# Interface requirements of a minibinder against a peptidase

The target was a peptidase, represented by a sequence that may cover only one of its domains. Its binding site combined a largely polar stretch of loops and helices with strands bearing leucine and isoleucine side chains, and it included several basic residues.

Target sequence: MFDIVVNMKYFTLKELTKSSTAEAKKLDNTPDETAIKNLNTLVDNVLDPLRELYGKPIIVTSGYRSPEVNRSVNGATSSQHALGEAADITGGSKEENKKLFDLIKDNLPYDLLINEYDYSWVHVSYRDGRLRKLILTIGK

Starting minibinder, 66 residues: MEERLRSIYDKIQTANKEELKAYAAEIEQIFKELSEGSDYPASELQRFTRMASKIRNRIDILLEQQ

Structure prediction before any mutation:
Amino acid sequence: MFDIVVNMKYFTLKELTKSSTAEAKKLDNTPDETAIKNLNTLVDNVLDPLRELYGKPIIVTSGYRSPEVNRSVNGATSSQHALGEAADITGGSKEENKKLFDLIKDNLPYDLLINEYDYSWVHVSYRDGRLRKLILTIGK
Amino acid sequence: MEERLRSIYDKIQTANKEELKAYAAEIEQIFKELSEGSDYPASELQRFTRMASKIRNRIDILLEQQ
């Protein structure tokens, strides 16, 4: 951790690792070195460029989840959030979330890009060397 | 996953209201597994997500008929 460089322009490691669940349940949500590298990669390739294109603040509602945090929210066993490869984001409304979704779809690389529950939030993931480039719609 | 989804689809056809709600919750958990999982190839992920969505919509139709 001490040797990891963070070069994020619009985002911080703190906001990407913030978890109200971890705070409420007193769980450790500190990313390991690999997760920090993956978060840097996600920000560098997706989130910072997206923020530049969007021109307005983007809220990260769920970023990194430690194994304990991931279990407490019934996350997938092999969740990309637990690897530091994914973020759930919002622009504050369904209309703004559709704009974020379309900006990623049309301009940026991604592994998964997901319209969650009629644009209630957007899930995006990135894994260096393995981009499935898949768009999904999940929920109602 | 495929067998799991096919089994749910078959079972909801004759399920009562309480069972339909339980299957809906199971589909919601499947959505988490699919949306967050790192190990599915793209074609399988797309197919399973479409299957799960179809089942989820069918459950709502069946619940409205109750």
């Amino acid at each position: 951790m001490f040797d990891i460089v963070v070069n994020m322009k619009y985002f911080t490691l703190k906001e990407l690792t913030k978890s109200s669940t971890a705070e409420a349940k007193k769980l450790d949500n500190t990313p390991d070195e690999t997760a920090i590298k993956n978060l840097n990669t996600l920000v560098d390739n997706v989130l910072d460029p997206l923020r530049e294109l969007y021109g307005k603040p983007i809220i990260v509602t769920s970023g990194y989840r430690s194994p304990e945090v991931n279990r407490s929210v019934n996350g997938a066993t092999s969740s990309q959030h637990a690897l530091g490869e994914a973020a759930d984001i919002t622009g504050g409304s369904k209309e703004e979330n559709k704009k974020l979704f379309d900006l990623i779809k049309d301009n940026l690389p991604y592994d998964l890009l997901i319209n969650e529950y009629d644009y209630s939030w957007v899930h995006v993931s990135y894994r260096d060397g393995r981009l499935r480039k898949l768009i999904l719609t999940i929920g109602k | 996953m495929e067998e799991r989804l096919r089994s749910i689809y078959d079972k909801i056809q004759t399920a009562n209201k309480e069972e339909l709600k339980a299957y809906a919750a199971e589909i919601e958990q499947i959505f988490k597994e699919l949306s967050e999982g790192s190990d599915y190839p793209a074609s399988e992920l797309q197919r399973f997500t479409r299957m799960a969505s179809k089942i989820r919509n069918r459950i709502d139709i069946l619940l409205e008929q109750q």

All structures described here, and all gains, losses and neutral effects, were computed rather than measured.

In the starting model, the binder met the target through helix 2, helix 3 and the loop between them. Each trial introduced one or more mutations into the current lead, the best design up to that point, and was judged against it.

## The binder's helical faces

Trial 1 introduced Q46→E, and predicted affinity declined from that of the starting design. On binder helix 3, both glutamine and glutamate rested against target L134, so the contacts did not explain the loss. A charge beside a hydrophobic side chain may have been less favorable than a neutral amide.

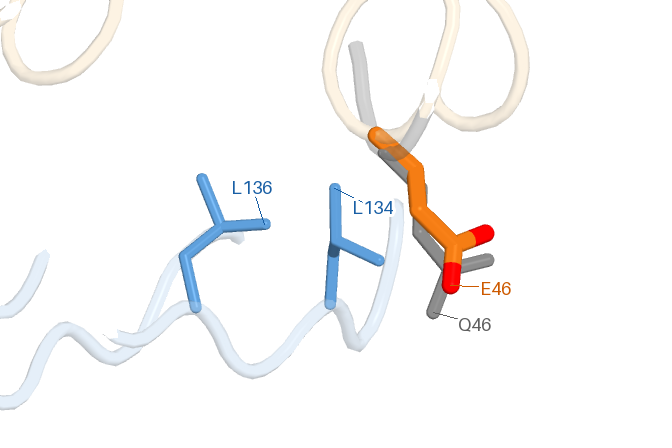
Q46→E near target L134 and L136, with the old side chain in gray, the new one in orange and target residues in blue. These views use one predicted model apiece and draw its polar contacts as dashes; the text follows the consensus of the predictions, so the two can differ.

In trial 2, given E28→L + A42→N + N57→H, modelled binding dropped sharply. Binder E28, on helix 2, had lain against target Y117 and hydrogen-bonded to it. On helix 3, A42 had only grazed target R132 and L134, as N57 had target K140. The variant could not be placed reliably on the target. Leucine's side chain cannot form the hydrogen bond, but its effect was not separable from the others.

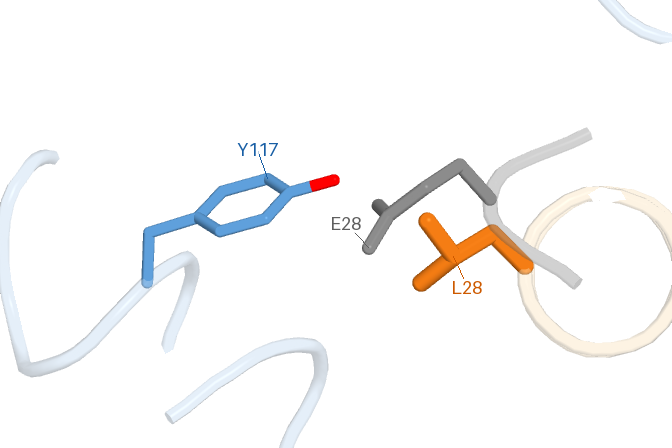
E28→L beside target Y117.

The F31→A + E33→R variant of trial 3 was predicted to perform far worse than the current lead, and its binding mode was uncertain. On helix 2, binder F31 had leaned on target I138, while E33 had brushed target A76. Alanine removed most of a hydrophobic side chain and arginine reversed a charge, and either could have contributed.

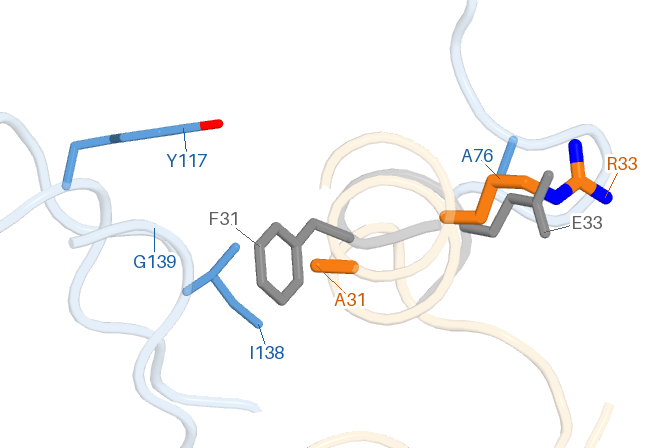
F31→A + E33→R with target A76, Y117 and I138.

In trial 4, the N57→S variant was expected to keep roughly the affinity of the current lead. The marginal contact between this helix 3 position and target K140 gave way to no persistent contact at all, suggesting that the asparagine had contributed little. The mutation was not retained.

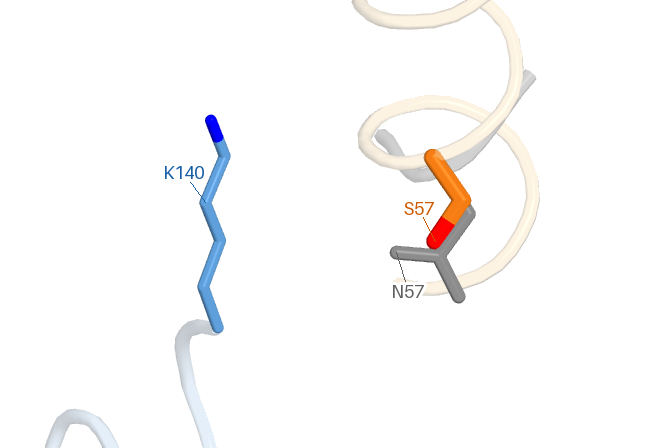
N57→S near target K140.

Trial 5, F31→L + T49→E + N57→D, was flagged for a large predicted affinity loss. Binder F31 and T49 had covered target I138 and L136, respectively, with N57 at the margin near target K140. No dependable complex emerged for the variant. Placing a carboxylate on the hydrophobic strand at binder position 49 was a plausible cause, though it was not tested alone.

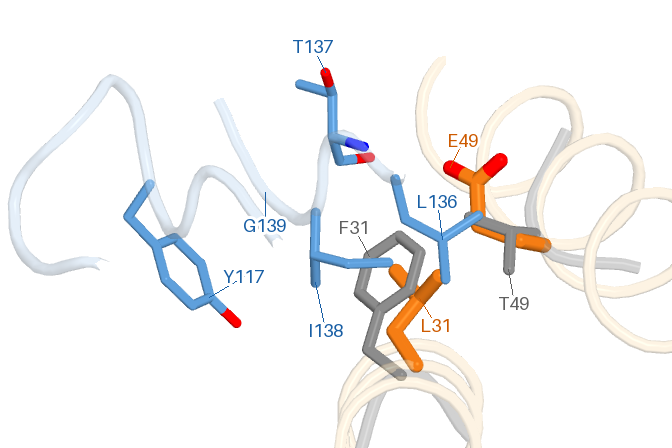
T49→E and F31→L with target Y117, L136, T137 and I138.

For K32→Q + E36→I, in trial 6, the affinity estimate showed a steep decline. Binder K32 had hydrogen-bonded to the backbone of target V73. Binder E36, at the end of helix 2, had formed a salt bridge with target R65 and hydrogen bonds with S79 and the A76 backbone, while lying against H81. Isoleucine offers none of this polar chemistry, which may explain why the variant had no well-defined position. The starting design remained the current lead.

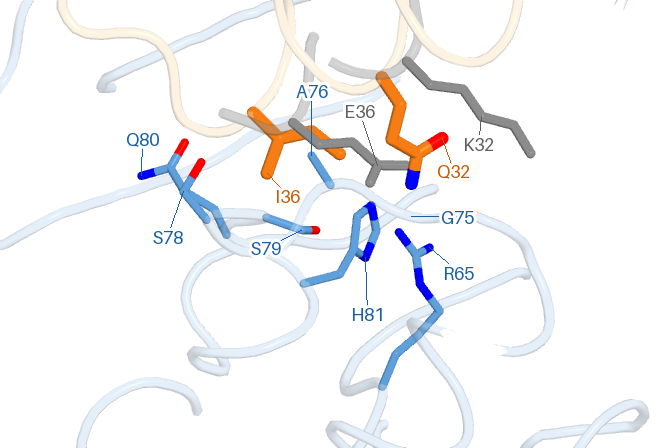
E36→I and K32→Q with target R65, G75, A76, S79 and H81.

## The connecting loop and its flanks

In trial 7, with F31→L + G37→A, predicted binding rose. Binder L31 preserved the contact with target I138, and A37, in the loop, preserved the backbone hydrogen bond to target R132. Binder E33 also settled against target A76. Leucine may have fitted the strand better, or alanine may have restrained a flexible loop; the trial did not distinguish between them. Both mutations were carried forward.

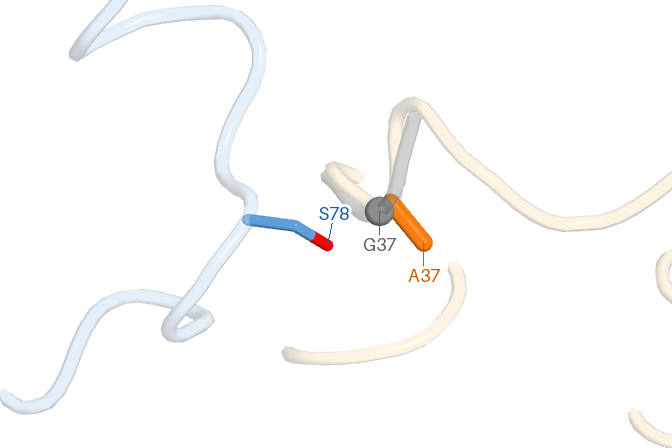
G37→A near target S78.

The Y40→P variant of trial 8 was computed to perform better than the current lead, and replaced it. This loop position kept its backbone hydrogen bond to target R132. Around it, binder A42 shifted from target R132 to L134, and binder E28 regained close contact with target Y117. Binder S38 no longer rested on target Q80, and binder D39 lost a hydrogen bond to target S78. With contacts both gained and lost, the benefit may have come from proline holding the loop in a suitable shape.

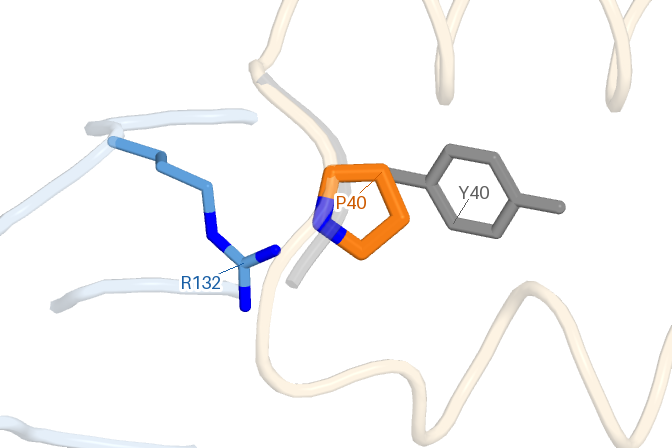
Y40→P beside target R132.

In trial 9, the E36→D + S38→A variant was expected to lose much of its affinity. Binder D36 retained the salt bridge to target R65 and the backbone pairing with Q80, but lost the hydrogen bonds to A76 and S79 and the contact with H81. Binder A38 kept its backbone bonds to target S78 and R130, and lay against S78 in place of serine's side-chain hydrogen bond. Aspartate is one methylene shorter than glutamate, so it may have supplied the charge without the necessary reach.

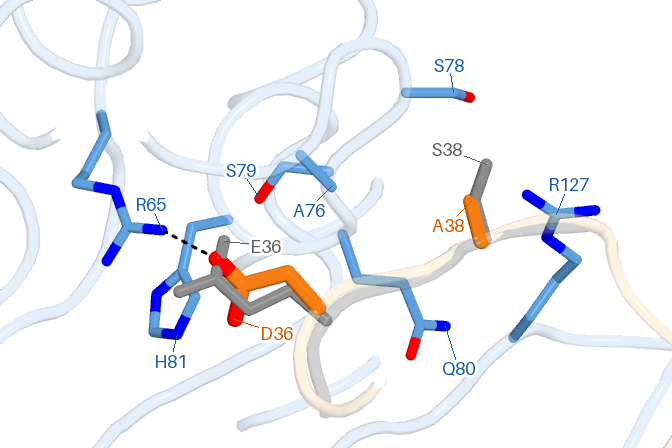
E36→D + S38→A with target R65, A76, S78, S79, Q80 and H81.

Trial 10, L31→M + K32→L + S38→L, was flagged for a severe loss of predicted affinity and gave no trustworthy arrangement. Binder L31 had contacted target I138, binder K32 had engaged target V73 and N74, and binder S38 had bonded to target S78 and R130. Leucine may have been too bulky where the loop approached the target backbone, although the helix 2 mutations could also have mattered.

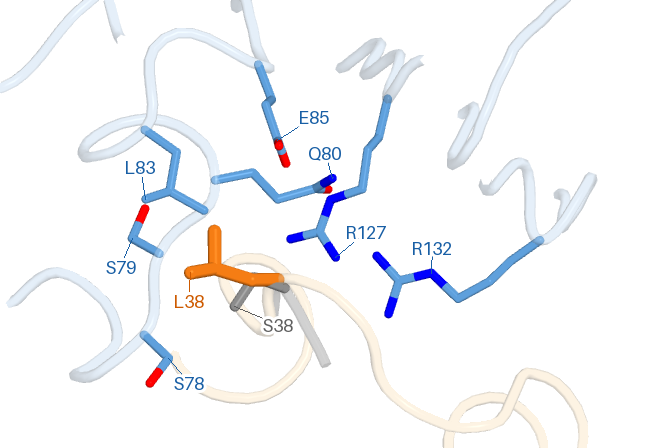
S38→L, with the variant superimposed on the earlier design's pose, among target S78, Q80, L83, R127 and R132.

For S38→A + Q46→E + T49→V, in trial 11, computed affinity improved over the current lead, and all three mutations were adopted. Binder A38 maintained the backbone bonds to target S78 and R130. On helix 3, E46 stayed against target L134, and V49 against target L136 and I138. Binder D39 recovered its hydrogen bond to target S78, while binder K32 drew away from target N74.

Valine replaces threonine's hydroxyl with a methyl group, which plausibly suited the hydrophobic strand, but no single mutation could be credited. Q46→E had been unfavorable alone in the starting design, and here it may have been outweighed or better accommodated. The presence of S38→A suggested that E36→D had been the main liability in trial 9.

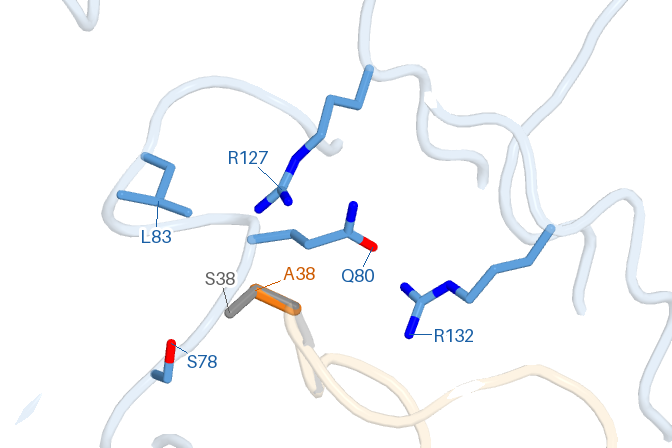
S38→A with target S78, Q80, L83, R127 and R132.

## Contacts with the target's strands

In trial 12, given L31→M + S35→I + P41→E, modelled binding fell steeply, and the binder's placement became unreliable. Binder L31 had sat against target I138, the backbone of binder S35 had hydrogen-bonded to target H123, and binder P41 had skimmed target R132. Isoleucine may have crowded the end of helix 2, or removing proline may have loosened the loop. Methionine was again not tested separately.

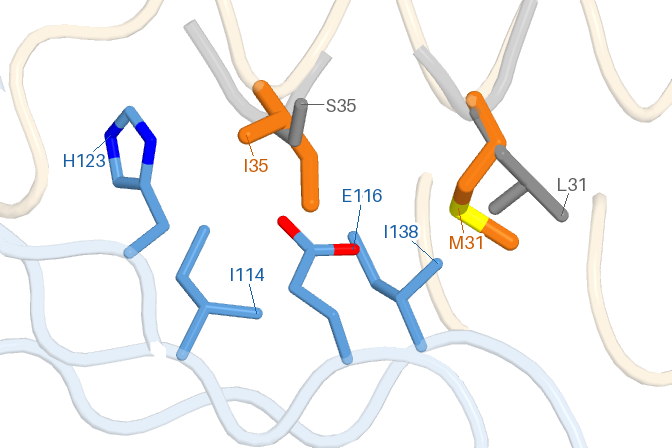
S35→I and L31→M, with the variant overlaid on the earlier design's pose, near target I114, E116, H123 and I138.

The L45→I variant of trial 13 was predicted to perform worse than the current lead. From helix 3, leucine had spanned target L112 and L134, whereas isoleucine reached only L134. The hydrogen bond from binder D39 to target S78 also disappeared. Because these side chains are isomers, the result pointed to shape, with branching nearer the backbone apparently leaving L112 out of reach.

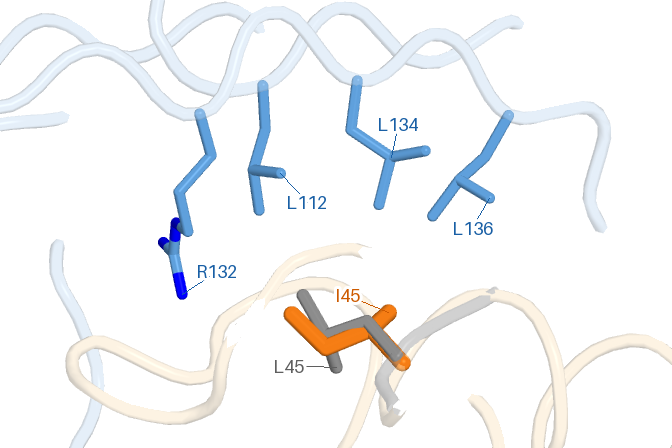
L45→I with target L112, R132, L134 and L136.

## The region around target R65 and A76

In trial 14, the E36→K + E46→S + D60→P variant was expected to lose affinity heavily, and no credible complex was obtained. Lysine reversed the charge facing target R65, and serine shortened the side chain that had met target L134. Proline removed the binder's salt-bridge partner for target K140 and may also have distorted helix 3. Any of these could have contributed.

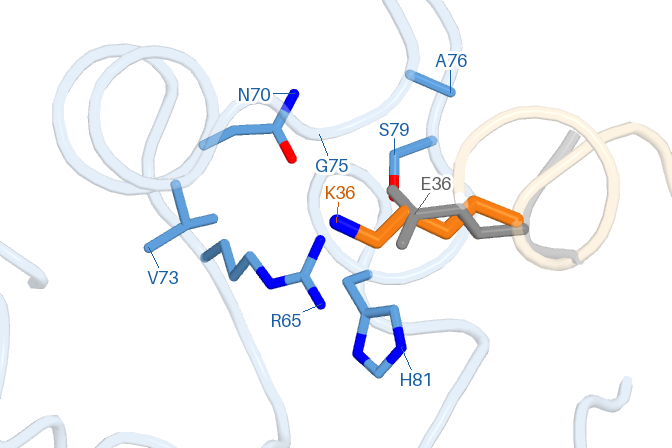
E36→K, with the variant placed in the earlier design's pose, near target R65, N70, A76, S79 and H81.

Trial 15, E33→S + A37→P + V49→T, was flagged for a major drop in computed affinity, with the binding geometry left unresolved. Binder E33 had rested on target A76, the backbone of binder A37 had bonded to target R132, and binder V49 had covered target L136 and I138. Threonine at position 49 had been compatible with earlier complexes, so suspicion fell more on the other mutations. Proline, though favorable at position 40, may have imposed an unsuitable backbone shape at 37.

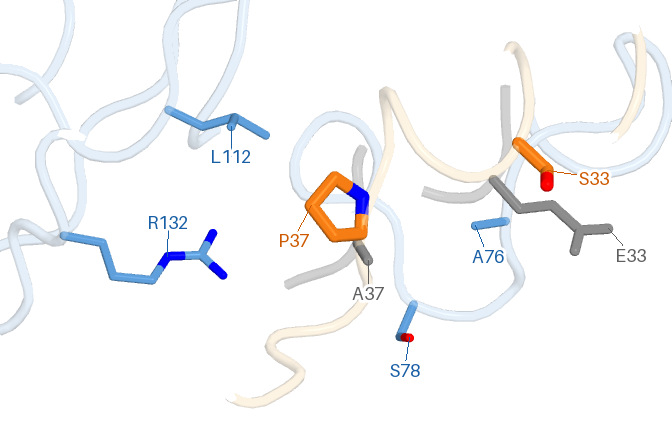
A37→P and E33→S with target A76, S78, L112 and R132.

For E36→Y + A42→Y, in trial 16, predicted affinity showed a large decline from the current lead. Binder E36 had engaged the polar pocket formed by target R65, A76, S79 and H81, and binder A42 had fitted against target L134. The variant had no convincing placement, perhaps because the carboxylate was missing or because the aromatic rings lacked room.

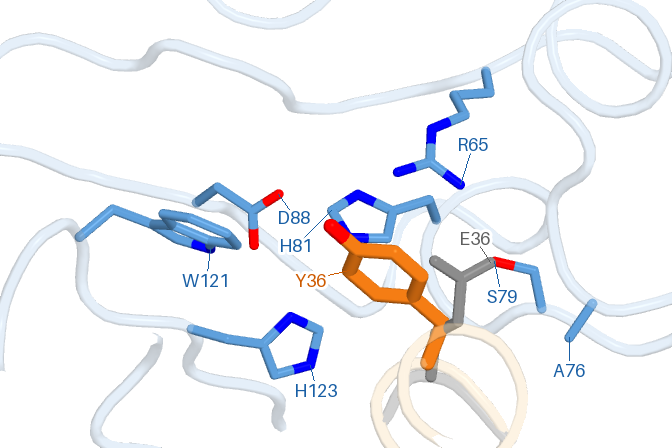
E36→Y, with the variant aligned to the earlier design's pose, among target R65, H81, D88, W121 and H123.

In trial 17, with E36→M alone, modelled binding dropped greatly, and the complex could not be predicted with confidence. Methionine is flexible and close to glutamate in length, but it cannot form the salt bridge to target R65 or reproduce the side-chain hydrogen bonds to A76 and S79. This trial isolated binder position 36 and supported the inference that the pocket required a well-placed carboxylate.

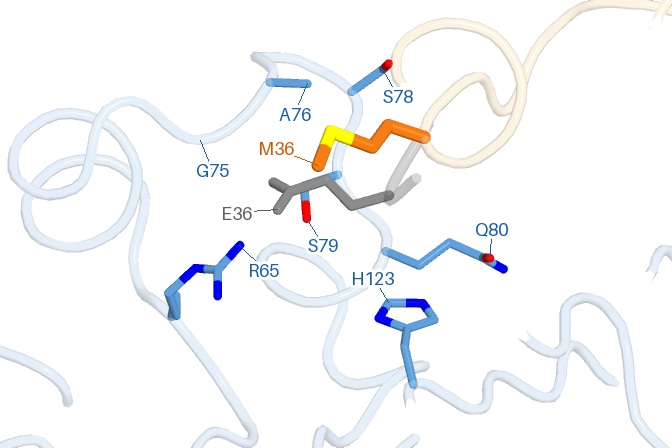
E36→M with target R65, A76, S79, Q80 and H123.

In trial 18, the K32→F variant was expected to retain about the affinity of the current lead. On helix 2, lysine's hydrogen bond to the backbone of target V73 was exchanged for contact between the aromatic ring and target V73, N74 and G75. Binder E28 also ceased to lie against target Y117. The gains and losses may have cancelled, and the mutation was not carried forward.

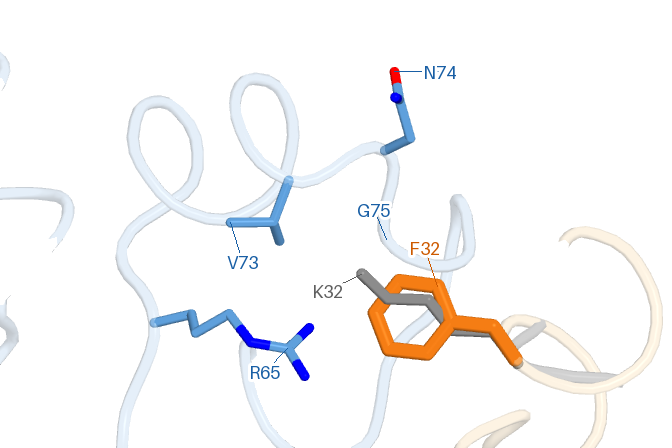
K32→F with target R65, V73, N74 and G75.

## The interface as a whole

The best design was that of trial 11, which carried F31→L + G37→A + S38→A + Y40→P + Q46→E + T49→V. It was predicted to bind far better than the starting design, and its interface was modelled with confidence.

Final sequence: MEERLRSIYDKIQTANKEELKAYAAEIEQILKELSEAADPPASELERFVRMASKIRNRIDILLEQQ

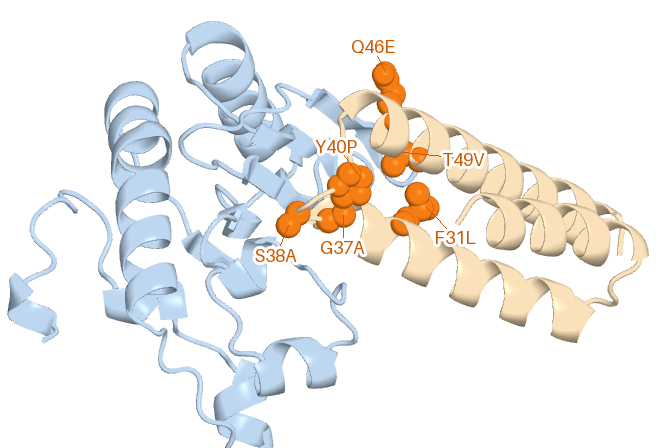
The final complex, with the target in pale blue, the binder in pale orange and side chains that differ from the start as orange spheres.

The predictions most clearly favored glutamate at binder position 36, where it reached target R65, A76, S79 and H81 together. They also favored aliphatic side chains over the target's strands: binder L31 on I138, binder L45 across L112 and L134, and binder V49 across L136 and I138. The preferred loop had alanines at 37 and 38 and proline at 40, and it bonded through its backbone to target S78, R130 and R132. At the edges, binder E28 and D60 retained polar contacts with target Y117 and K140, though neither was tested alone. Binder position 32 tolerated phenylalanine, and position 57 tolerated serine.

The predictions argued against shortening, neutralizing or reversing the acidic side chain at binder position 36, against isoleucine at 45, and against glutamate at 46 as a lone change. Less certainly, because the evidence came from combined mutations, they disfavored bulky residues at 35, 38 and 42, alanine or methionine at 31, a negative charge at 49, and proline at 37 or 60.